# Mutating a nanobody against S-adenosylhomocysteine hydrolase

Target, S-adenosylhomocysteine hydrolase from Pseudomonadota: MKLEDRMSRSIKQRAGVVVLRSDFADMASDSQIGRVLARFVDDGMLVRVSKGAFAKTRINKFTGRPSPAGTLEAIAAELFRKLKISVEPSALVAEYNNGKSTQIPMGATVNTGRRRITRKVIVGSSTLMYEKDLRRTEV

Starting nanobody, numbered sequentially along the chain: QLQLVESGGGLVQAGGSMRLSCAASGSVSYAVFGWHRQAPGKQRELVAAILGDETNYDDSVKGRFTISRDNTKNTVYLQMNSLKVEDTAVYYCARYKSVNSPFSYWGQGTQVTVSS

Predicted complex (target, then binder):
């Protein structure tokens, strides 16, 4: 079975939307895996969302074109879970969830606490934003 | 350079069936392919699309049309049953590029004429 067929079958069988380059590390060399993933992106089967990270696509029912199979928020949450990076809801989301605000949160922002996270995460035209823990002492 | 060639169109009586074929010069396994149609005086509209095992249909053709593919022949099909006069159009095969690209590959189209 060709490497691309093995990788495609693995992607189809996985739960969730996020696919990491490292998910295929036992199948072939890094360069071979990279070429297949680039082909899947070019074909529209995957979309690149971050360094070494991809999302599955789905059919846009109006245009027929491929689109990311999840929102920025959902994809980012799944990505950070797979990378074992702890993040918290933004202050606005926390206030909404606690009933302290009726303003529905717009955009995707995560609280990084004391961590410095610089990873760029893009889904479609939307970019993940970061905020730091508000309890942090300023100098 | 990807080439798409439609075939199988023609004249058919209402209530009849027809199968369109779209032969691709490359693999059909991993990309999104679609059938669109354009009736005289109307805008081109999506009829059906396929990505892997996922399919999508316009409401006007659900239950009558079936999109499928044969990966060994690099061919995408549209099986059209219970044809109506309203299905008369030029049918185009399309292959879409990556999520971030505005470009698609299109065939030249095949005429389907449904007579009452």
């Amino acid at each position: 079975m060709k490497l691309e067929d093995r990788m495609s079958r693995s992607i189809k069988q996985r739960a969730g939307v996020v696919v990491l380059r490292s998910d295929f590390a036992d199948m072939a060399s890094d360069s071979q895996i990279g070429r297949v993933l680039a082909r899947f992106v070019d074909d529209g089967m995957l979309v690149r969302v971050s360094k070494g990270a991809f999302a599955k696509t789905r059919i846009n029912k109006f245009t027929g074109r491929p689109s990311p199979a999840g929102t920025l928020e959902a994809i980012a949450a799944e990505l950070f879970r797979k990378l074992k990076i702890s993040v918290e809801p933004s202050a606005l989301v926390a206030e909404y969830n606690n009933g302290k605000s009726t303003q529905i949160p717009m955009g995707a922002t995560v609280n990084t606490g004391r961590r410095r996270i610089t990873r760029k995460v893009i889904v479609g035209s939307s970019t993940l934003m970061y905020e730091k823990d508000l309890r942090r002492t300023e100098v | 350079q990807l080439q798409l060639v439609e075939s199988g169109g023609g004249l058919v009586q209402a209530g009849g069936s027809m199968r369109l074929s779209c032969a691709a010069s490359g693999s059909v396994s991993y990309a999104v392919f679609g059938w669109h149609r354009q009736a005289p005086g109307k805008q081109r509209e999506l009829v059906a699309a396929i990505l892997g095992d996922e399919t999508n249909y316009d409401d006007s053709v659900k239950g009558r049309f079936t999109i499928s593919r044969d990966n060994t022949k690099n061919t995408v099909y549209l099986q059209m049953n219970s044809l109506k006069v309203e299905d008369t159009a030029v049918y185009y095969c399309a292959r879409y590029k990556s999520v971030n690209s505005p470009f698609s590959y299109w065939g030249q189209g095949t005429q389907v004429t449904v007579s009452s």

All structures here are computer models, and all effects on binding are predicted from them rather than measured.

## Y30A+N56P+S98V+S104G

Binder Y30, in CDR1, lies against target E4, S8, F40, D43 and M45 and hydrogen-bonds to D5. N56, in CDR2, contacts target I59 and K61, while S98 and S104, in CDR3, hydrogen-bond to target D42 and R65, respectively. Introduced together, the four mutations are predicted to impair binding severely.

No reliable bound model emerges. Removing the large Y30 ring is a plausible cause, but this step cannot separate it from the other changes. The starting design remains the parent, the best design so far.

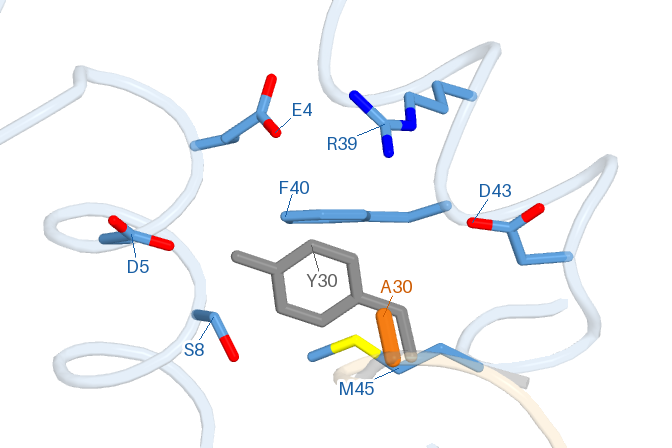
Y30A overlaid on the parent's pose near target F40, D43 and M45, with the old side chain gray, the new one orange and target residues blue. The close-ups each come from a single predicted structure, whose polar contacts are dashed; a bond that most other predictions lack is treated as absent in the text.

## D53T+T55L+R95K+S101R

Binder D53 and R95 form salt bridges with target K12 and D43, respectively. T55 grazes target I59, and the S101 backbone hydrogen-bonds to target R65. Relative to the parent, the variant's predicted affinity is lowered.

K95 keeps its salt bridge, but T53, L55 and R101 make no stable contact, and binder S104 also loses its bond to target R65. The missing polar contacts probably explain the decline.

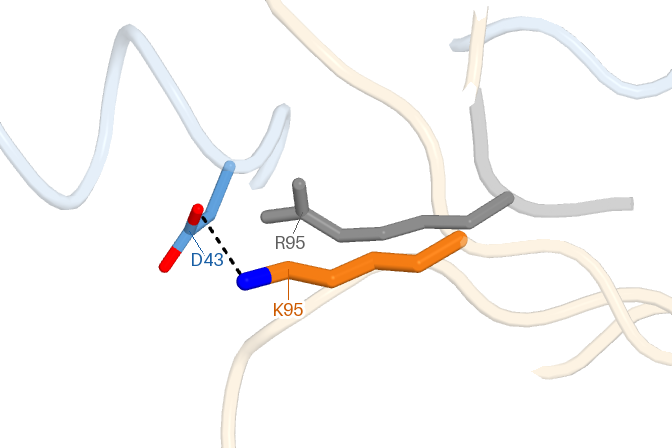
R95K beside target D43.

## Y30F+Y96D+K97R

Binder Y30 covers the helical patch around target F40. In CDR3, Y96 rests on target G64, R65 and P66, while K97 only brushes D42, G44 and P66. The variant's computed affinity sinks far below the parent's.

The binder cannot be placed with confidence. Trading the Y96 ring for a short, charged side chain is the most drastic change, though its effect is not isolated.

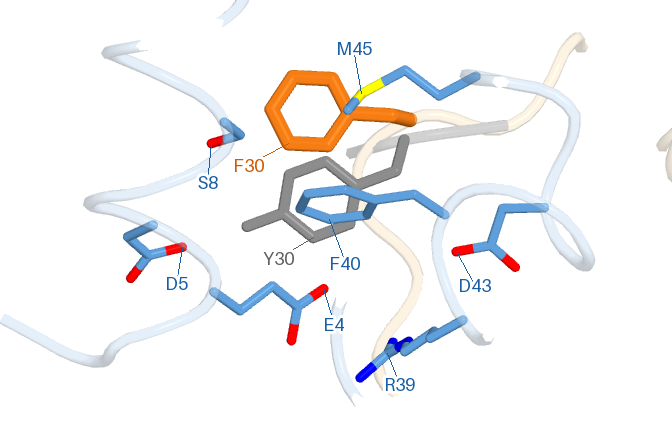
Y30F near target D5, F40 and M45.

## Y30L

This step changes only binder Y30, which spans target E4, D5, S8, F40, D43 and M45. In the prediction, the Y30L mutant looks like a step backward.

L30 touches only target F40. Leucine is hydrophobic, but apparently lacks the reach and flat face needed to cover the whole patch.

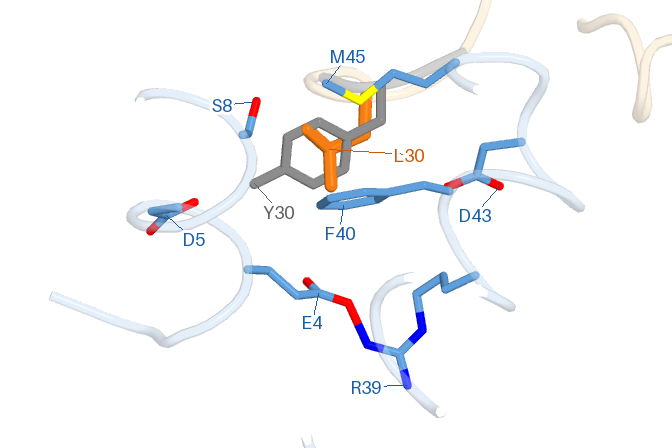
Y30L near target S8, F40 and M45.

## D53W+K97M+S98H

Binder D53 pairs with target K12, K97 sits at the interface edge, and S98 shares a backbone hydrogen bond with target D42. The variant is expected to bind about as well as the parent.

W53 gives up the salt bridge but contacts target I11, K12, M45, L46 and K56 and hydrogen-bonds to the T57 backbone. M97 and H98 behave like their predecessors, and the binder gains contacts with target K61, F62 and T63. The added packing may only offset the lost charge pair, and the mutations are not kept.

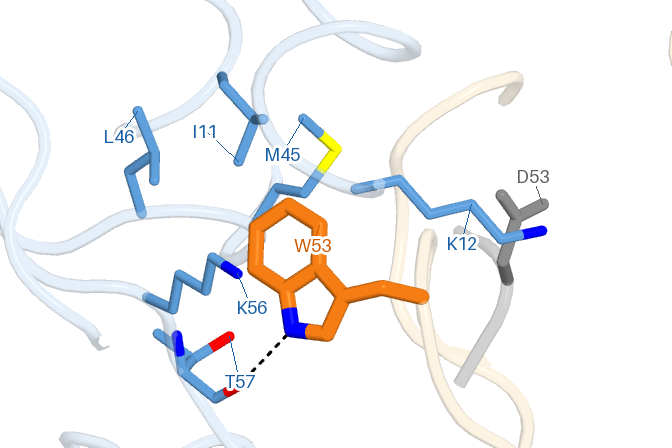
D53W near target K12, M45 and T57, with the parent overlaid on the new pose.

## S27Q+E54W+N56Y

Binder S27 skims target R39. In CDR2, E54 lies along target R58 and I59 and hydrogen-bonds to the I59 backbone, while N56 meets I59 and K61. Together, these mutations greatly impair modelled binding.

No convincing complex is found. Two bulky rings may fit poorly against this target strand, and tryptophan cannot accept a hydrogen bond as glutamate does.

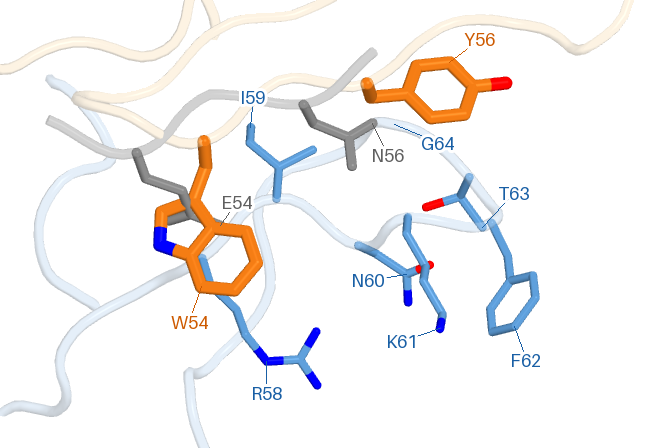
E54W and N56Y near target R58, I59 and K61.

## Y30I+I50L+L51E+S101M

Binder Y30 occupies the target's F40 patch, I50 grazes target I59, L51 rests on target T57, R58 and I59, and the S101 backbone bonds to target R65. Predicted affinity is sharply lowered relative to the parent.

The binding geometry is uncertain. Both losing the ring at position 30 and placing a charge at the packed position 51 could contribute.

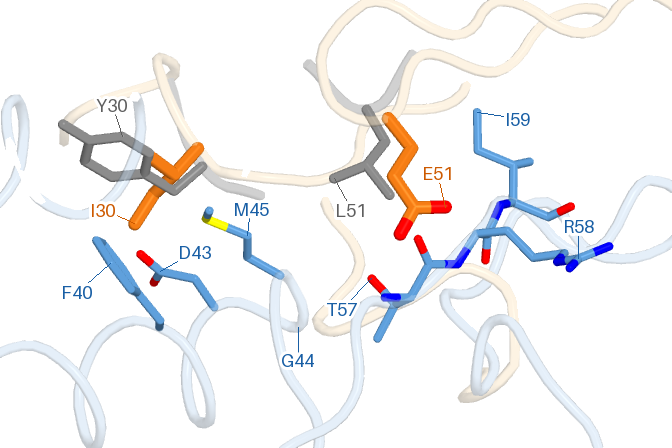
Y30I and L51E overlaid on the parent's pose near target F40, M45, T57 and I59.

## Y30N+Y96I+F103W

Binder Y30 and Y96 lie against the target around F40 and R65, respectively, and F103 lightly touches R65. The variant's affinity is predicted to fall far below the parent's.

Modelling gives no dependable arrangement, plausibly because two broad aromatic contacts are removed at once.

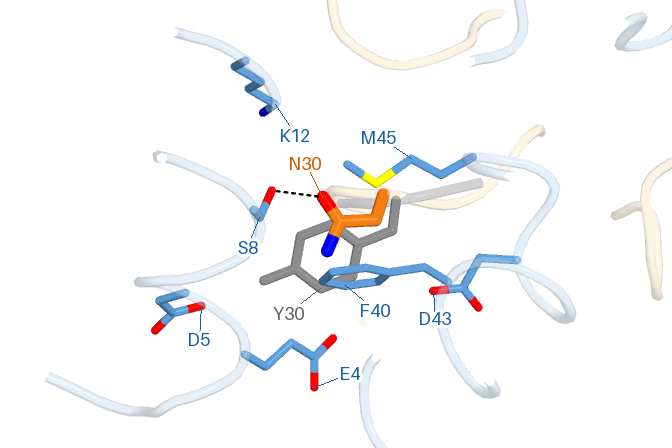
Y30N near target D5, F40 and M45.

## A31F+E54F+N56H+F103Q

Binder A31 sits against target D43, E54 and N56 both contact target I59, and F103 brushes target R65. This mutant looks like a major setback for predicted binding.

Without a trustworthy pose, the cause stays open. Crowding at position 31 and loss of the E54 hydrogen bond are both candidates.

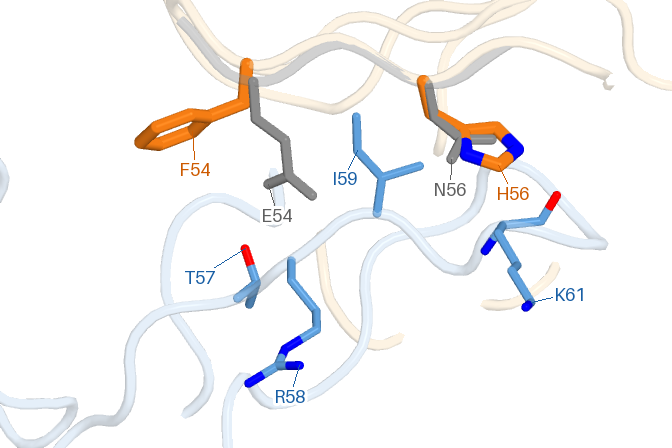
E54F and N56H overlaid on the parent's pose near target R58, I59 and K61.

## V32T

Binder V32, in CDR1, contacts target P66. The V32T variant is expected to bind more tightly than the parent.

T32 keeps that contact, while binder A49 now meets target G64 and the binder's P102 backbone hydrogen-bonds to target R65. Threonine has nearly valine's shape but adds a hydroxyl, which may let the binder settle differently against this segment. V32T is carried forward.

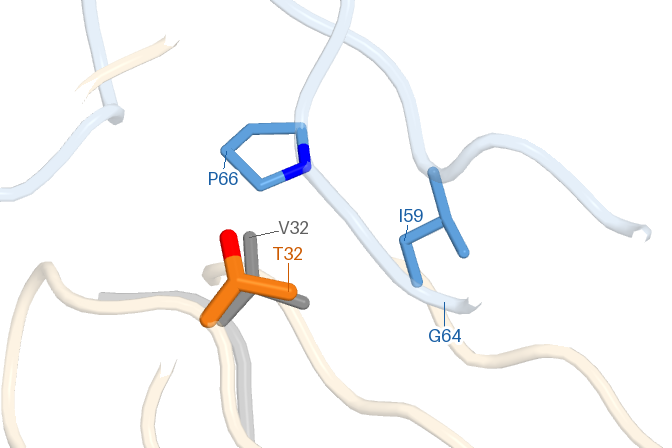
V32T near target I59, G64 and P66.

## Y30F+K97G+S101N

Binder Y30 covers the target's F40 patch and bonds to D5, K97 makes only glancing contacts, and the S101 backbone bonds to target R65. Introduced into the new parent, the mutations improve predicted binding.

F30 retains the ring's packing without the D5 bond, so the hydroxyl appears dispensable. G97 skims target R65 and P66, N101 has no stable contact, and binder S98 loses its backbone bond to target D42. These contacts do not explain the gain, but the result suggests that Y30F was not the main problem in Y30F+Y96D+K97R. All three mutations join the parent.

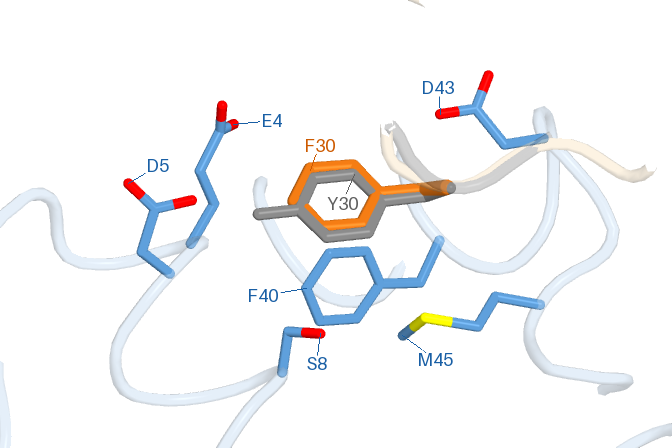
Y30F near target E4, D5, F40 and M45.

## F30G+Y96L+S98T+V99A

Binder F30 fills the target's F40 patch. Y96 contacts target G64 and R65, S98 meets D42 and R65, and V99 lies on V47, P66, S67 and P68. Relative to the parent, computed affinity is greatly lowered.

No well-defined complex results. Shrinking three packing side chains together probably removes too much contact surface.

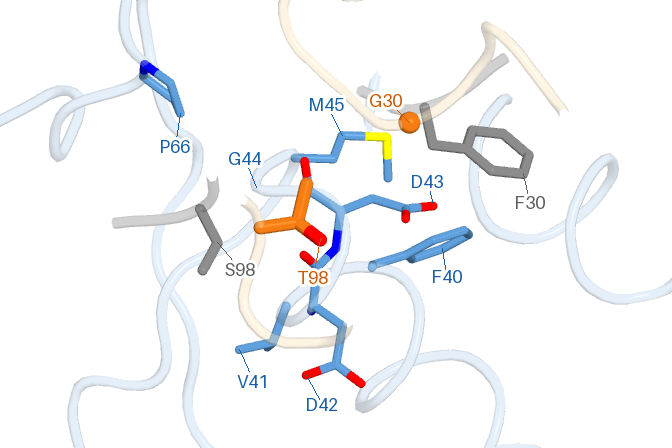
F30G and S98T overlaid on the parent's pose near target F40, D42 and M45.

## L51H+T55M+N56Q+S98K

Binder L51, T55 and N56 face the target strand around I59, while S98 touches target D42 and R65. The variant's predicted affinity stays about level with the parent's.

H51 keeps its packing and adds hydrogen bonds to target T57. K98 gains a salt bridge and a backbone bond with target D42 but lacks the bond to R65. Q56 loses target K61, and M55 stays peripheral. Gains and losses may cancel, and the parent is retained.

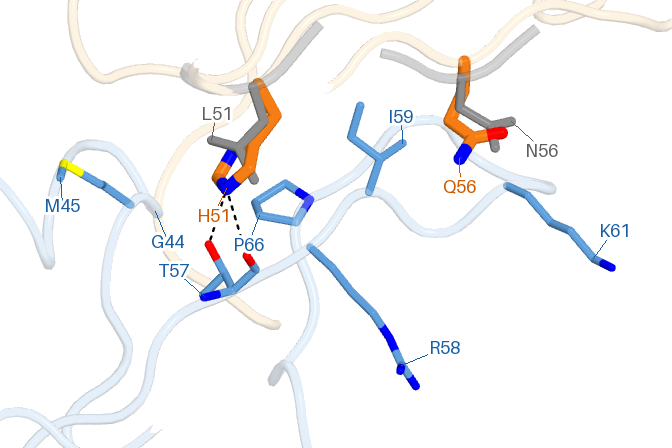
L51H and N56Q near target T57, I59 and K61.

## F30S

Binder F30 contacts target E4, S8, F40, D43 and M45. In the prediction, the F30S mutant looks like a large step backward.

This mutation alone leaves the binder without a reliable pose. Small, polar serine presumably cannot replace a ring that anchors CDR1.

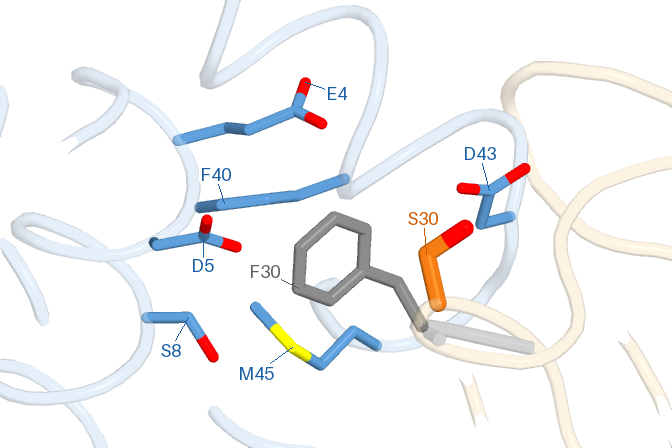
F30S overlaid on the parent's pose near target S8, F40 and M45.

## G52L+D53E+N100Y+F103N

Binder G52 and F103 make no stable contact, D53 pairs with target K12, and N100 just reaches target V47. The variant is expected to bind more tightly than the parent.

L52 now meets target M45, and E53 preserves the salt bridge. Y100 lies against target V47 and G124 and hydrogen-bonds to the G124 backbone, while N103 stays unengaged. Extending the interface while keeping the charge pair probably helps, although no mutation can be credited alone. All four are carried forward.

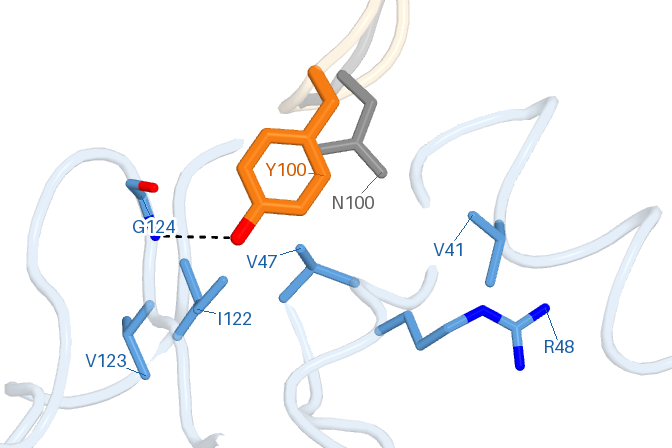
N100Y near target V47 and G124.

## T55A+Y96F+G97A

Binder T55 grazes target I59, Y96 rests on target G64 and R65, and G97 skims R65 and P66. Introduced into the parent, the mutations are predicted to impair binding.

F96 keeps the ring's contacts, and both alanines touch the target only lightly. Binder S98 switches its backbone bond from target R65 to D42, V99 gains target P66, and framework L46 loses target T63. CDR3 may shift unfavorably, but the contacts give no clear cause. The parent is retained.

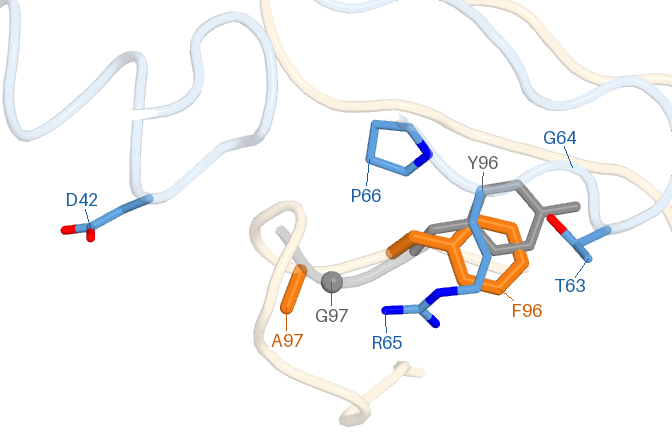
Y96F and G97A near target G64, R65 and P66.

## The final design and what the target favors

The best design carries Y30F+V32T+G52L+D53E+K97G+N100Y+S101N+F103N. It has a confidently modelled interface and is predicted to bind far better than the start.

Final sequence: QLQLVESGGGLVQAGGSMRLSCAASGSVSFATFGWHRQAPGKQRELVAAILLEETNYDDSVKGRFTISRDNTKNTVYLQMNSLKVEDTAVYYCARYGSVYNPNSYWGQGTQVTVSS

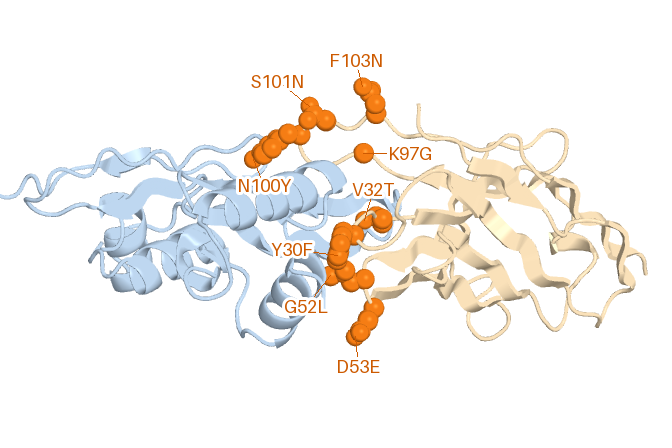
The final complex, with the target pale blue, the binder pale orange and the mutated side chains as orange spheres.

The predictions most clearly favor an aromatic ring at binder position 30, covering the target patch around F40 and M45. They also prefer threonine to valine at position 32, beside target P66.

Other preferences rest on combined mutations and modelled contacts. In CDR2, the favored design places L51, E54 and N56 along the target's I59 strand, a hydrophobic residue at 52 against target M45, and an acid at 53 opposite target K12. In CDR3, it pairs R95 with target D43, lays Y96 on target G64 and R65, and covers target V47 with V99 and Y100.

The predictions argue against small or aliphatic residues at binder position 30 and, less directly, against removing the ring at 96 or placing rings at both 54 and 56. Extra contacts alone do not ensure better predicted binding, as the variants containing W53 or H51 show.